The target was an archaeal PRC-barrel domain-containing protein: MVKLILARQLAGRKLITNDGEEIGRLVDILINEKNGKLETLVVEPNPDNLTMRKMKKEEGLVYIPYTAILAASDYVIVDKKSFM

The starting binder was a nanobody: QVQLVESGGGVVQPGRSLRLSCAASGSGSSIAKVGWYRQAPGKQRELVASILSGSGRTNYADSVKGRFTISRDNSKNTMYLQMNSLKPEDTAVYYCYALSVTVDSSGVVNIEYYWGQGTQVTVSS

The two are predicted to dock like this:
């Protein structure tokens, strides 16, 4: 319930690092099924971003820890150090 | 630890339909995506369709768009591939898969694929 509402509200928003890099768009958020906590961000990477070019991709998507989020509004701000 | 079992394959005439099923079981890891690959004789395994576990965003190979539909029934822990307007070139072994994504205590993301055994689909006059 809460997972679906949050994913719908945040889906499509740009992810921007704390130093201003646009790294991609949020397409999904995964829950740890054992404890119900948000665990992982599913990101459609910006192909022009050098950081994201270095990230491991699975079927074109990048997976980042939920704990990398610093703030969420019209943009999702992430801490670059938390996922490199 | 995730086990996947496909069913619903068979031999059908061109233009007909089949529905594949993939039942999942086992101890839960966080499943990010589920879907179907297929492999025809002498060809590389190719993605057919996938669906993100949370948002439900789907992705389809160009060759099946408009003919195939992926769906999930979370109450039965089962996913489906509805295959309409089947063509001889759809003949292949179809594999369901699940992509598991976990984050350890150090913040490291771990990714693992689980595969079913495959089910044969043959489209022939």
């Amino acid at each position: 319930m809460v997972k679906l509402i949050l994913a719908r509200q945040l889906a499509g928003r740009k992810l921007i690092t704390n130093d201003g890099e646009e790294i991609g768009r949020l397409v999904d958020i995964l829950i740890n099924e054992k404890n119900g906590k948000l665990e992982t961000l599913v990101v459609e990477p910006n192909p022009d971003n050098l950081t994201m070019r270095k990230m491991k991709k699975e079927e074109g998507l990048v997976y980042i820890p939920y704990t990398a989020i610093l703030a969420a509004s019209d943009y999702v701000i992430v801490d670059k150090k938390s996922f490199m | 630890q995730v086990q996947l079992v496909e069913s619903g394959g068979g031999v059908v005439q061109p233009g007909r339909s089949l529905r594949l099923s993939c039942a999942a079981s086992g101890s839960g890891s966080s499943i990010a995506k589920v879907g179907w690959y297929r492999q025809a004789p002498g060809k590389q395994r190719e993605l057919v369709a996938s669906i993100l576990s949370g948002s439900g965003r789907t992705n389809y190979a160009d060759s099946v768009k408009g003919r195939f539909t992926i769906s999930r029934d979370n109450s039965k822990n089962t996913m489906y591939l509805q295959m309409n307007s089947l063509k001889p070139e759809d003949t292949a072994v179809y594999y369901c898969y699940a992509l598991s994504v976990t984050v350890d205590s150090s913040g490291v993301v771990n990714i693992e694929y689980y595969w079913g055994q495959g089910t044969q689909v043959t489209v022939s006059s």

Residues are numbered sequentially along each chain, without an antibody scheme. The site combined nonpolar strand residues of the target (V27, L30, I31, Y63, P65) with acidic ones (D28, E33, E39, E58, E59). The binder's CDR1 lay by target L30 and I31, CDR2 by V27 and D28, and CDR3 stretched from E39 across Y63 to E58 and E59.

All structures and binding outcomes here were predicted, with no affinity measurements behind them. Each variant was compared with the baseline, the best design up to that point.

## Variant 1: G54Y

Binder G54, in CDR2, made only a backbone hydrogen bond to target D28. G54Y was expected to help binding and became the baseline. Tyrosine kept that bond, packed against target L30 and I31, and hydrogen-bonded to E33. Its ring probably covered nonpolar surface that glycine had left bare.

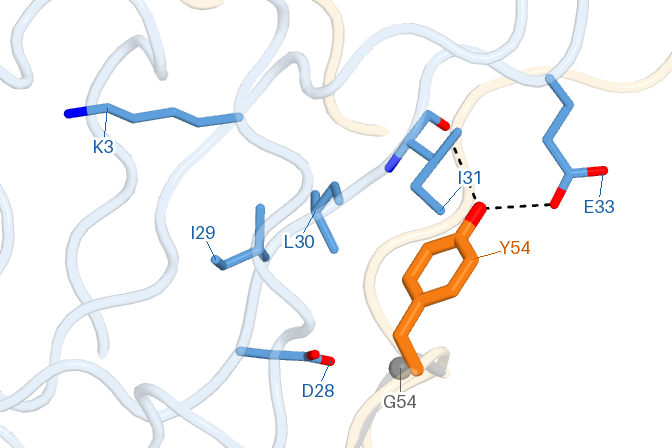
G54Y near target D28, L30, I31 and E33, with the old residue in gray, the new in orange and the target's in blue. Each close-up shows one of several predicted models, with close polar atoms joined by dashes; a bond that most other predictions lack is treated as absent in the text.

## Variant 2: R57Y

In CDR2, R57 rested on target V27 and formed a salt bridge with E44. Tyrosine here was expected to help, and it was carried forward. The salt bridge disappeared, the V27 contact remained, and binder Y54 gained a backbone hydrogen bond to target R8. A ring may have suited V27 better, though the contacts left the gain partly unexplained.

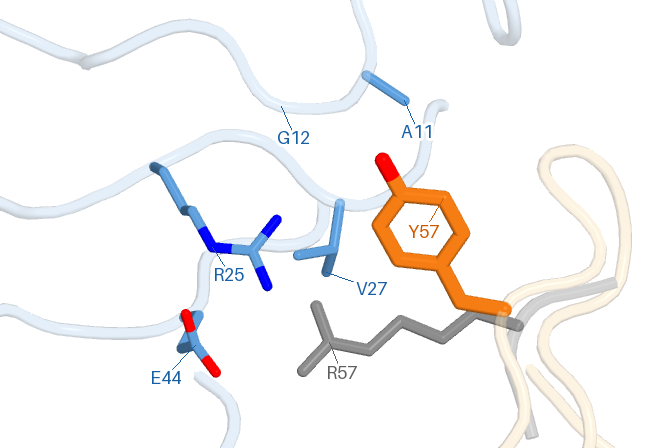
R57Y beside target R25, V27 and E44.

## Variant 3: Y54L/Y57R

Binder Y54 touched target L4, R8, D28, L30, I31 and E33, while Y57 lay on V27. Y54L/Y57R was expected to hurt severely and was discarded. No reliable binding pose emerged. Since this sequence differed from variant 1 only at position 54, leucine was the likely cause, lacking both tyrosine's flat ring and its hydroxyl.

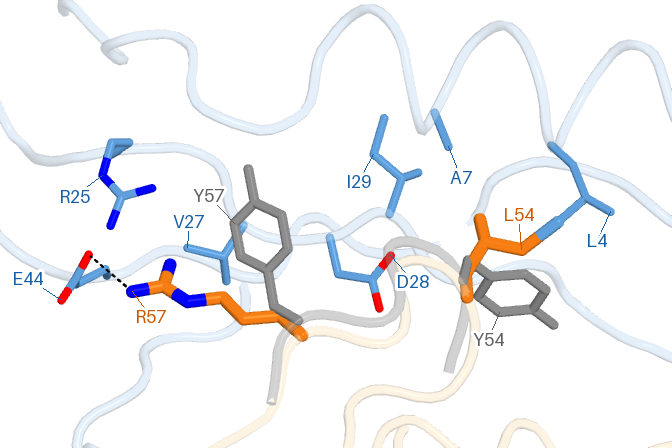
Y54L/Y57R with target L4, A7, V27, D28 and E44.

## Variant 4: Y113D

Y113, in CDR3, packed against and hydrogen-bonded to target E58 and E59. The prediction was that aspartate would hurt badly, so tyrosine stayed. The complex could not be modelled with confidence, plausibly because a carboxylate now faced two others.

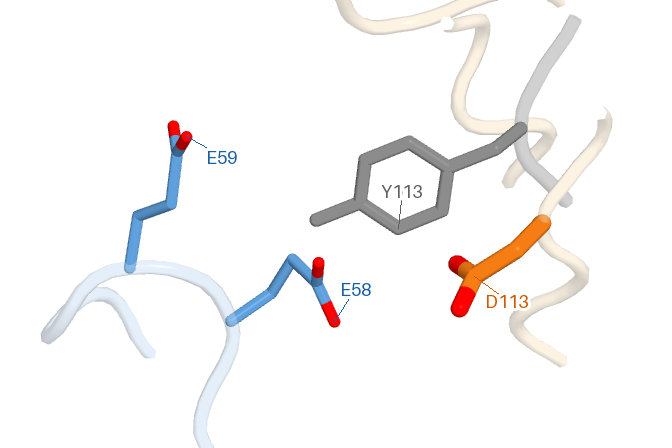
Y113D next to target E58 and E59.

## Variant 5: S55V/T102R

CDR2's S55 hydrogen-bonded to target D28 and the backbone of V27, whereas CDR3's T102 only grazed E39. Together, S55V/T102R were expected to make little difference and were not kept. Valine lost the V27 bond but added packing on target A7 and A11, perhaps an even trade. Arginine still scarcely reached E39.

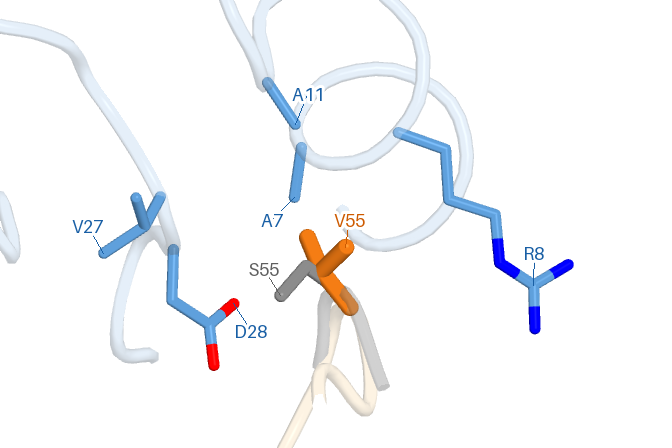
S55V among target A7, A11, V27 and D28.

## Variant 6: S30D/Y97V

S30, in CDR1, hydrogen-bonded to target E39 and the backbone of I31, and Y97, in CDR3, packed on and bonded to E59. S30D/Y97V was expected to hurt greatly, leaving the baseline in place. No dependable pose was found. Repulsion between the new aspartate and target E39 was plausible, but the two changes were not separated.

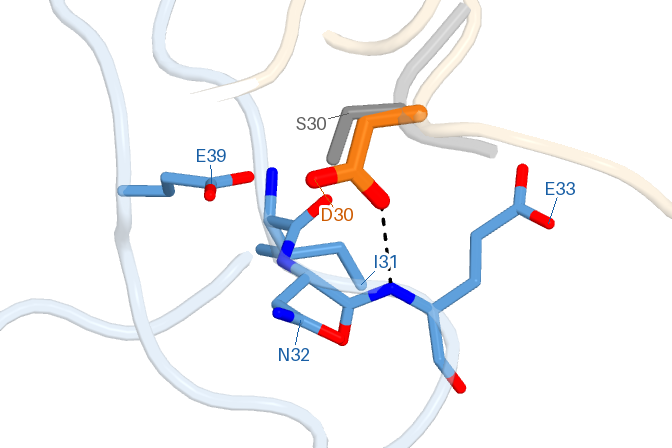
S30D near target I31, E33 and E39.

## Variant 7: S30G/Y54F

This variant replaced binder S30, bonded to target I31 and E39, and Y54, whose partners included L30, I31 and E33. The pair was expected to hurt and was dropped. Glycine lost both of serine's hydrogen bonds. Phenylalanine still covered target L30 and I31 but lost the E33 bond, among other contacts. Either missing hydroxyl could have mattered.

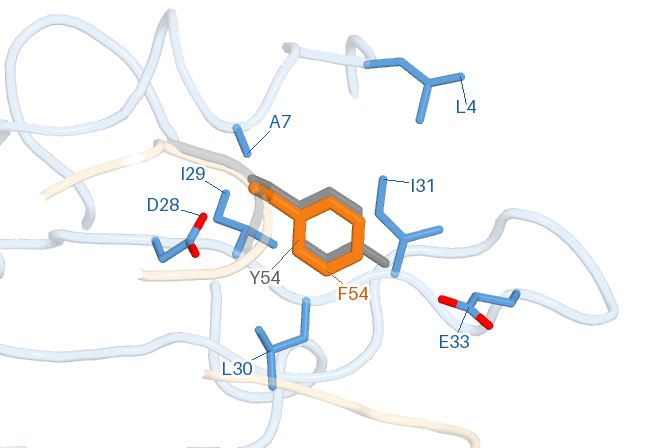
Y54F with target D28, L30, I31 and E33.

## Variant 8: Y97G

Y97G removed the binder ring that packed on and hydrogen-bonded to target E59. It was expected neither to help nor to hurt, and the baseline stood. Glycine made no lasting contact, so tyrosine was apparently dispensable. That cast more suspicion on S30D in variant 6, although valine at 97 was never tested alone.

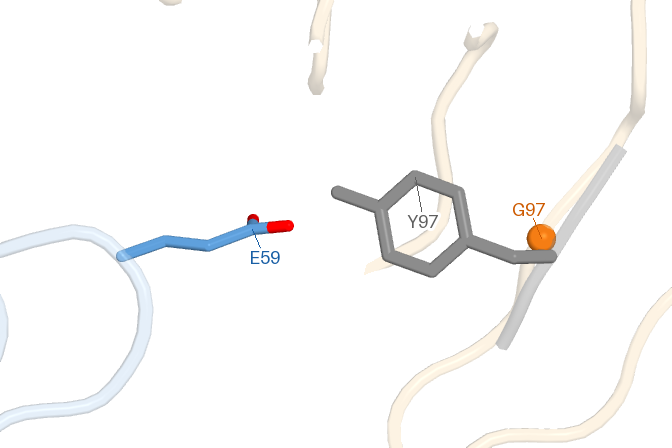
Y97G beside target E59.

## Variant 9: S30H/I111M

Binder S30 bonded to target I31 and E39, and I111, in CDR3, lay against E58 and Y63. S30H/I111M was expected to help, giving a new baseline. Histidine kept the E39 bond and traded the I31 bond for packing on target N32, while methionine retained isoleucine's partners. Binder K33 gained a salt bridge to target E58, and framework L47 met E59. A better fit around these glutamates may have contributed, but neither change could be credited alone.

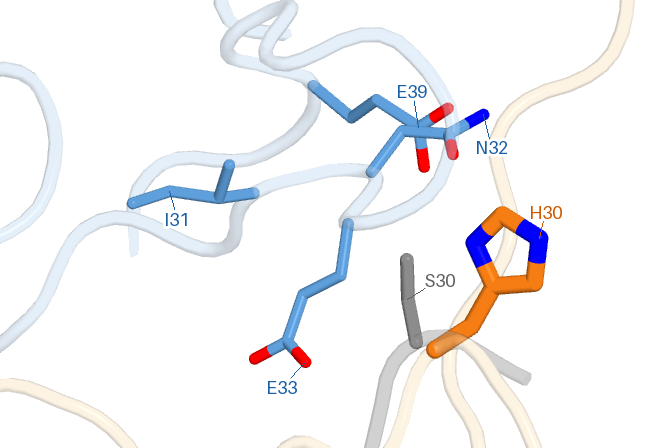
S30H near target I31, N32 and E39.

## Variant 10: Y97G/L99I

In CDR3, Y97 now only hydrogen-bonded to target E59, and L99 packed on E58. Expected to help, Y97G/L99I joined the baseline. Glycine again had no stable partner, isoleucine stayed on E58, and binder V103 gained target T40 as a few other contacts faded. The earlier neutrality of Y97G pointed toward L99I, but that test used another baseline, and the contacts offered no clear explanation.

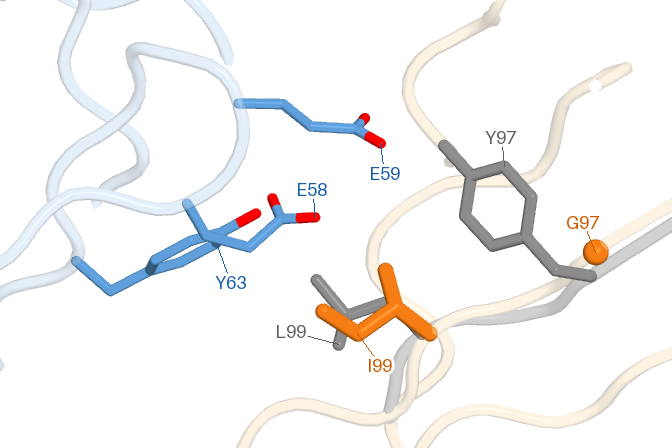
Y97G/L99I with target E58, E59 and Y63.

## Variant 11: L52P

L52, in CDR2, packed against target V27 and D28. Proline was expected to hurt drastically and was rejected. The binder had no trustworthy pose. Proline's constrained backbone may have distorted the loop that presented binder Y54 and S55.

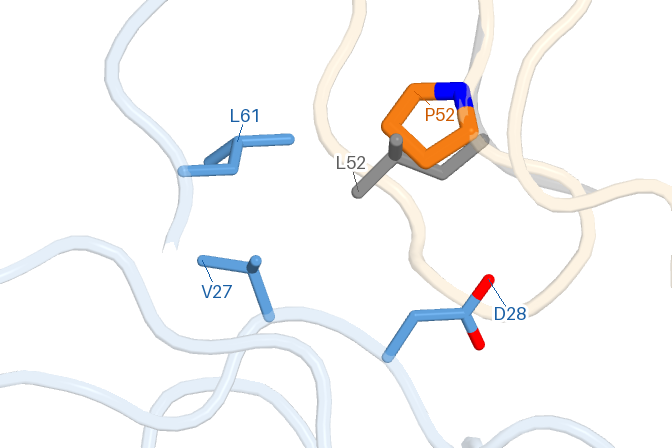
L52P, laid onto the earlier design's pose, with target V27, D28 and L61.

## Variant 12: A32G/Y54L

CDR1's A32 sat against target L30 and Y63, while Y54 spanned L4, D28, L30, I31 and E33. A32G/Y54L was expected to hurt heavily, and neither change was retained. Glycine barely reached target L30, and leucine touched only L4 and A7, losing all of tyrosine's hydrogen bonds. This echoed variant 3, though the missing alanine methyl may have added to the damage.

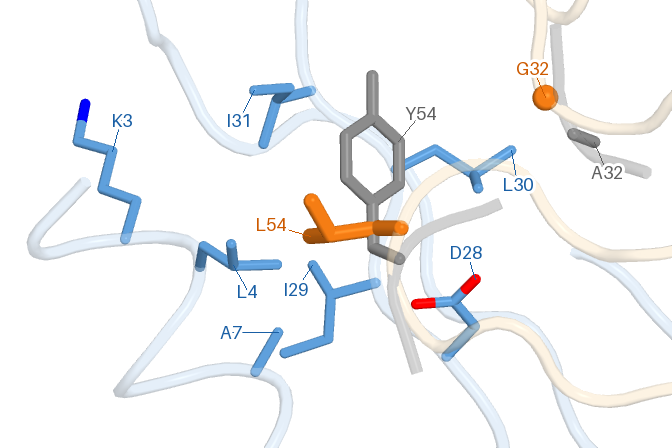
A32G/Y54L with target L4, A7, L30 and I31.

## Variant 13: V103F

V103, in CDR3, nestled among target T40, Y63, I64 and P65. Phenylalanine was expected to hurt, so valine remained. The ring touched the same four residues, but binder A32, L52 and S53 each lost a contact while others formed. The extra bulk may have shifted the whole binder.

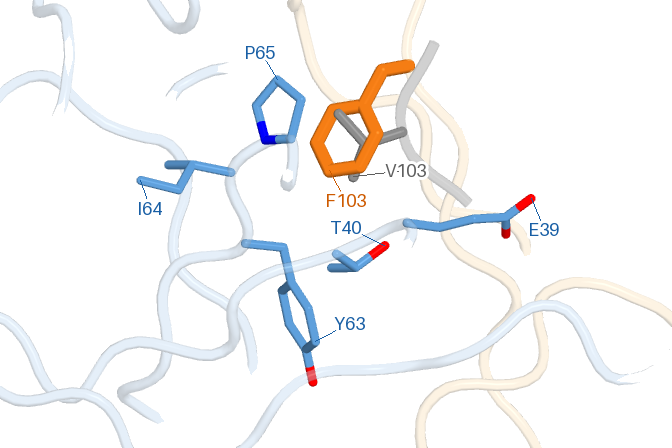
V103F among target T40, Y63, I64 and P65.

## Variant 14: A32G/Y57R

Binder A32 touched target L30 and Y63, and Y57 packed on A11 and V27 and bonded to the backbone of G12. The combination was expected to hurt and was set aside. Glycine lost alanine's packing. Arginine regained the E44 salt bridge but lost A11 and G12 and lay close to target R25. Like-charge repulsion would fit variant 2, although A32G could have shared the blame.

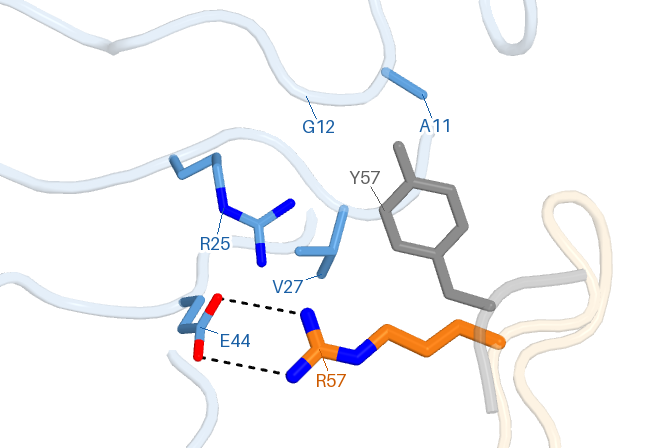
Y57R near target R25, V27 and E44.

## Variant 15: Y113F

Binder Y113 packed on target E58 and hydrogen-bonded to it. Removing its hydroxyl with Y113F was expected to hurt, and the baseline held. Phenylalanine hardly touched E58, suggesting that the hydrogen bond had kept the ring in place.

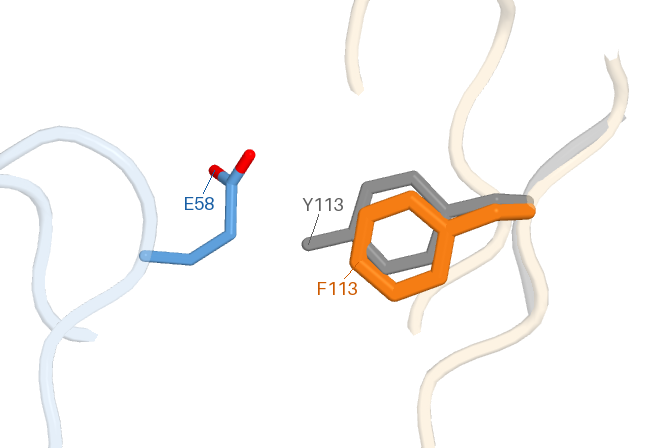
Y113F beside target E58.

## Variant 16: Y57F

Y57F likewise removed a hydroxyl, from the binder residue that covered target A11 and V27 and bonded to G12. It was expected to leave binding about the same and was not adopted. Phenylalanine packed on all three residues, so here the ring seemed sufficient.

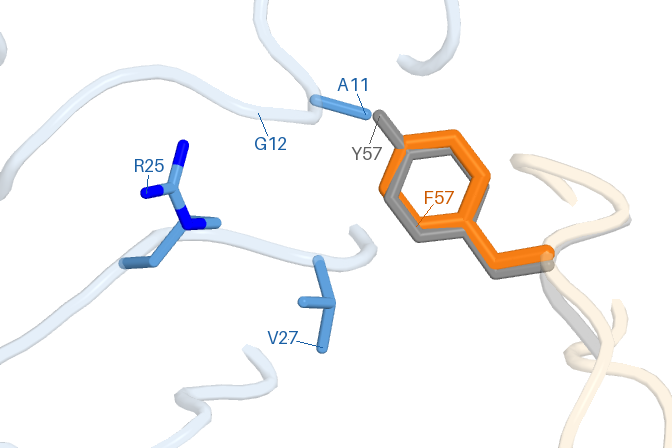
Y57F with target A11, G12 and V27.

## Variant 17: H30N/V103P

Binder H30 hydrogen-bonded to target E39, and V103 contacted T40, Y63, I64 and P65. H30N/V103P was expected to hurt and was not kept. Asparagine preserved the E39 bond, whereas proline left all four of valine's partners and touched only E39. That lost packing was the likelier cause, though neither change was isolated.

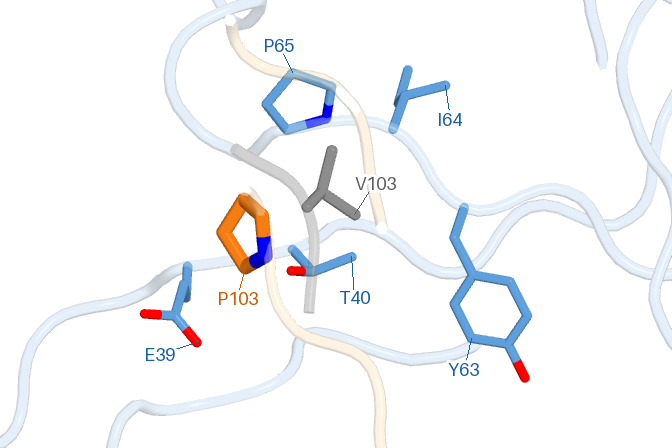
V103P near target E39, T40, Y63, I64 and P65.

## What the predictions favored

The best design was variant 10, carrying S30H/G54Y/R57Y/Y97G/L99I/I111M, with a confidently modelled interface and much better predicted binding than the start: QVQLVESGGGVVQPGRSLRLSCAASGSGSHIAKVGWYRQAPGKQRELVASILSYSGYTNYADSVKGRFTISRDNSKNTMYLQMNSLKPEDTAVYYCGAISVTVDSSGVVNMEYYWGQGTQVTVSS

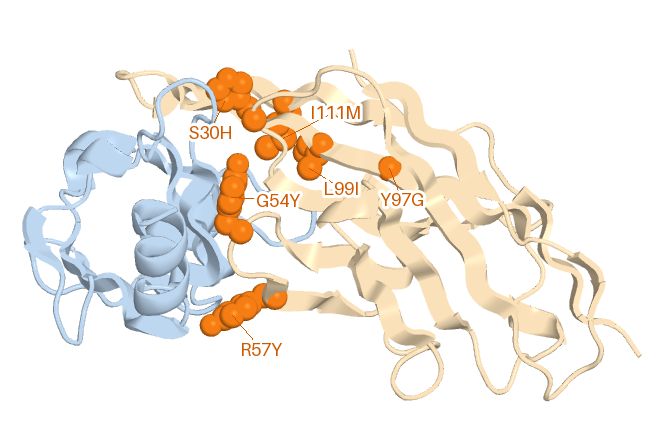
The final complex, with the target pale blue, the binder pale orange and side chains that differ from the start as orange spheres.

The predictions favored nonpolar packing on the target's strands, bordered by hydrogen bonds to its acidic residues. In CDR2, they favored tyrosine at 54 to cover target L30 and I31 and reach E33, and either tyrosine or phenylalanine at 57 over A11 and V27. In CDR3, they favored compact valine at 103, against target T40 and Y63 to P65, and tyrosine at 113 with its hydroxyl on E58.

With less certainty, they favored an uncharged hydrogen-bond donor at binder position 30 facing target E39, alanine at 32, and aliphatic side chains at 99 and 111 near target E58. Position 97 needed no side chain. They disfavored leucine at 54, proline at 52, phenylalanine at 103 and aspartate at 113, and probably also proline at 103, aspartate at 30 and arginine at 57, where the last two would meet like charges on the target.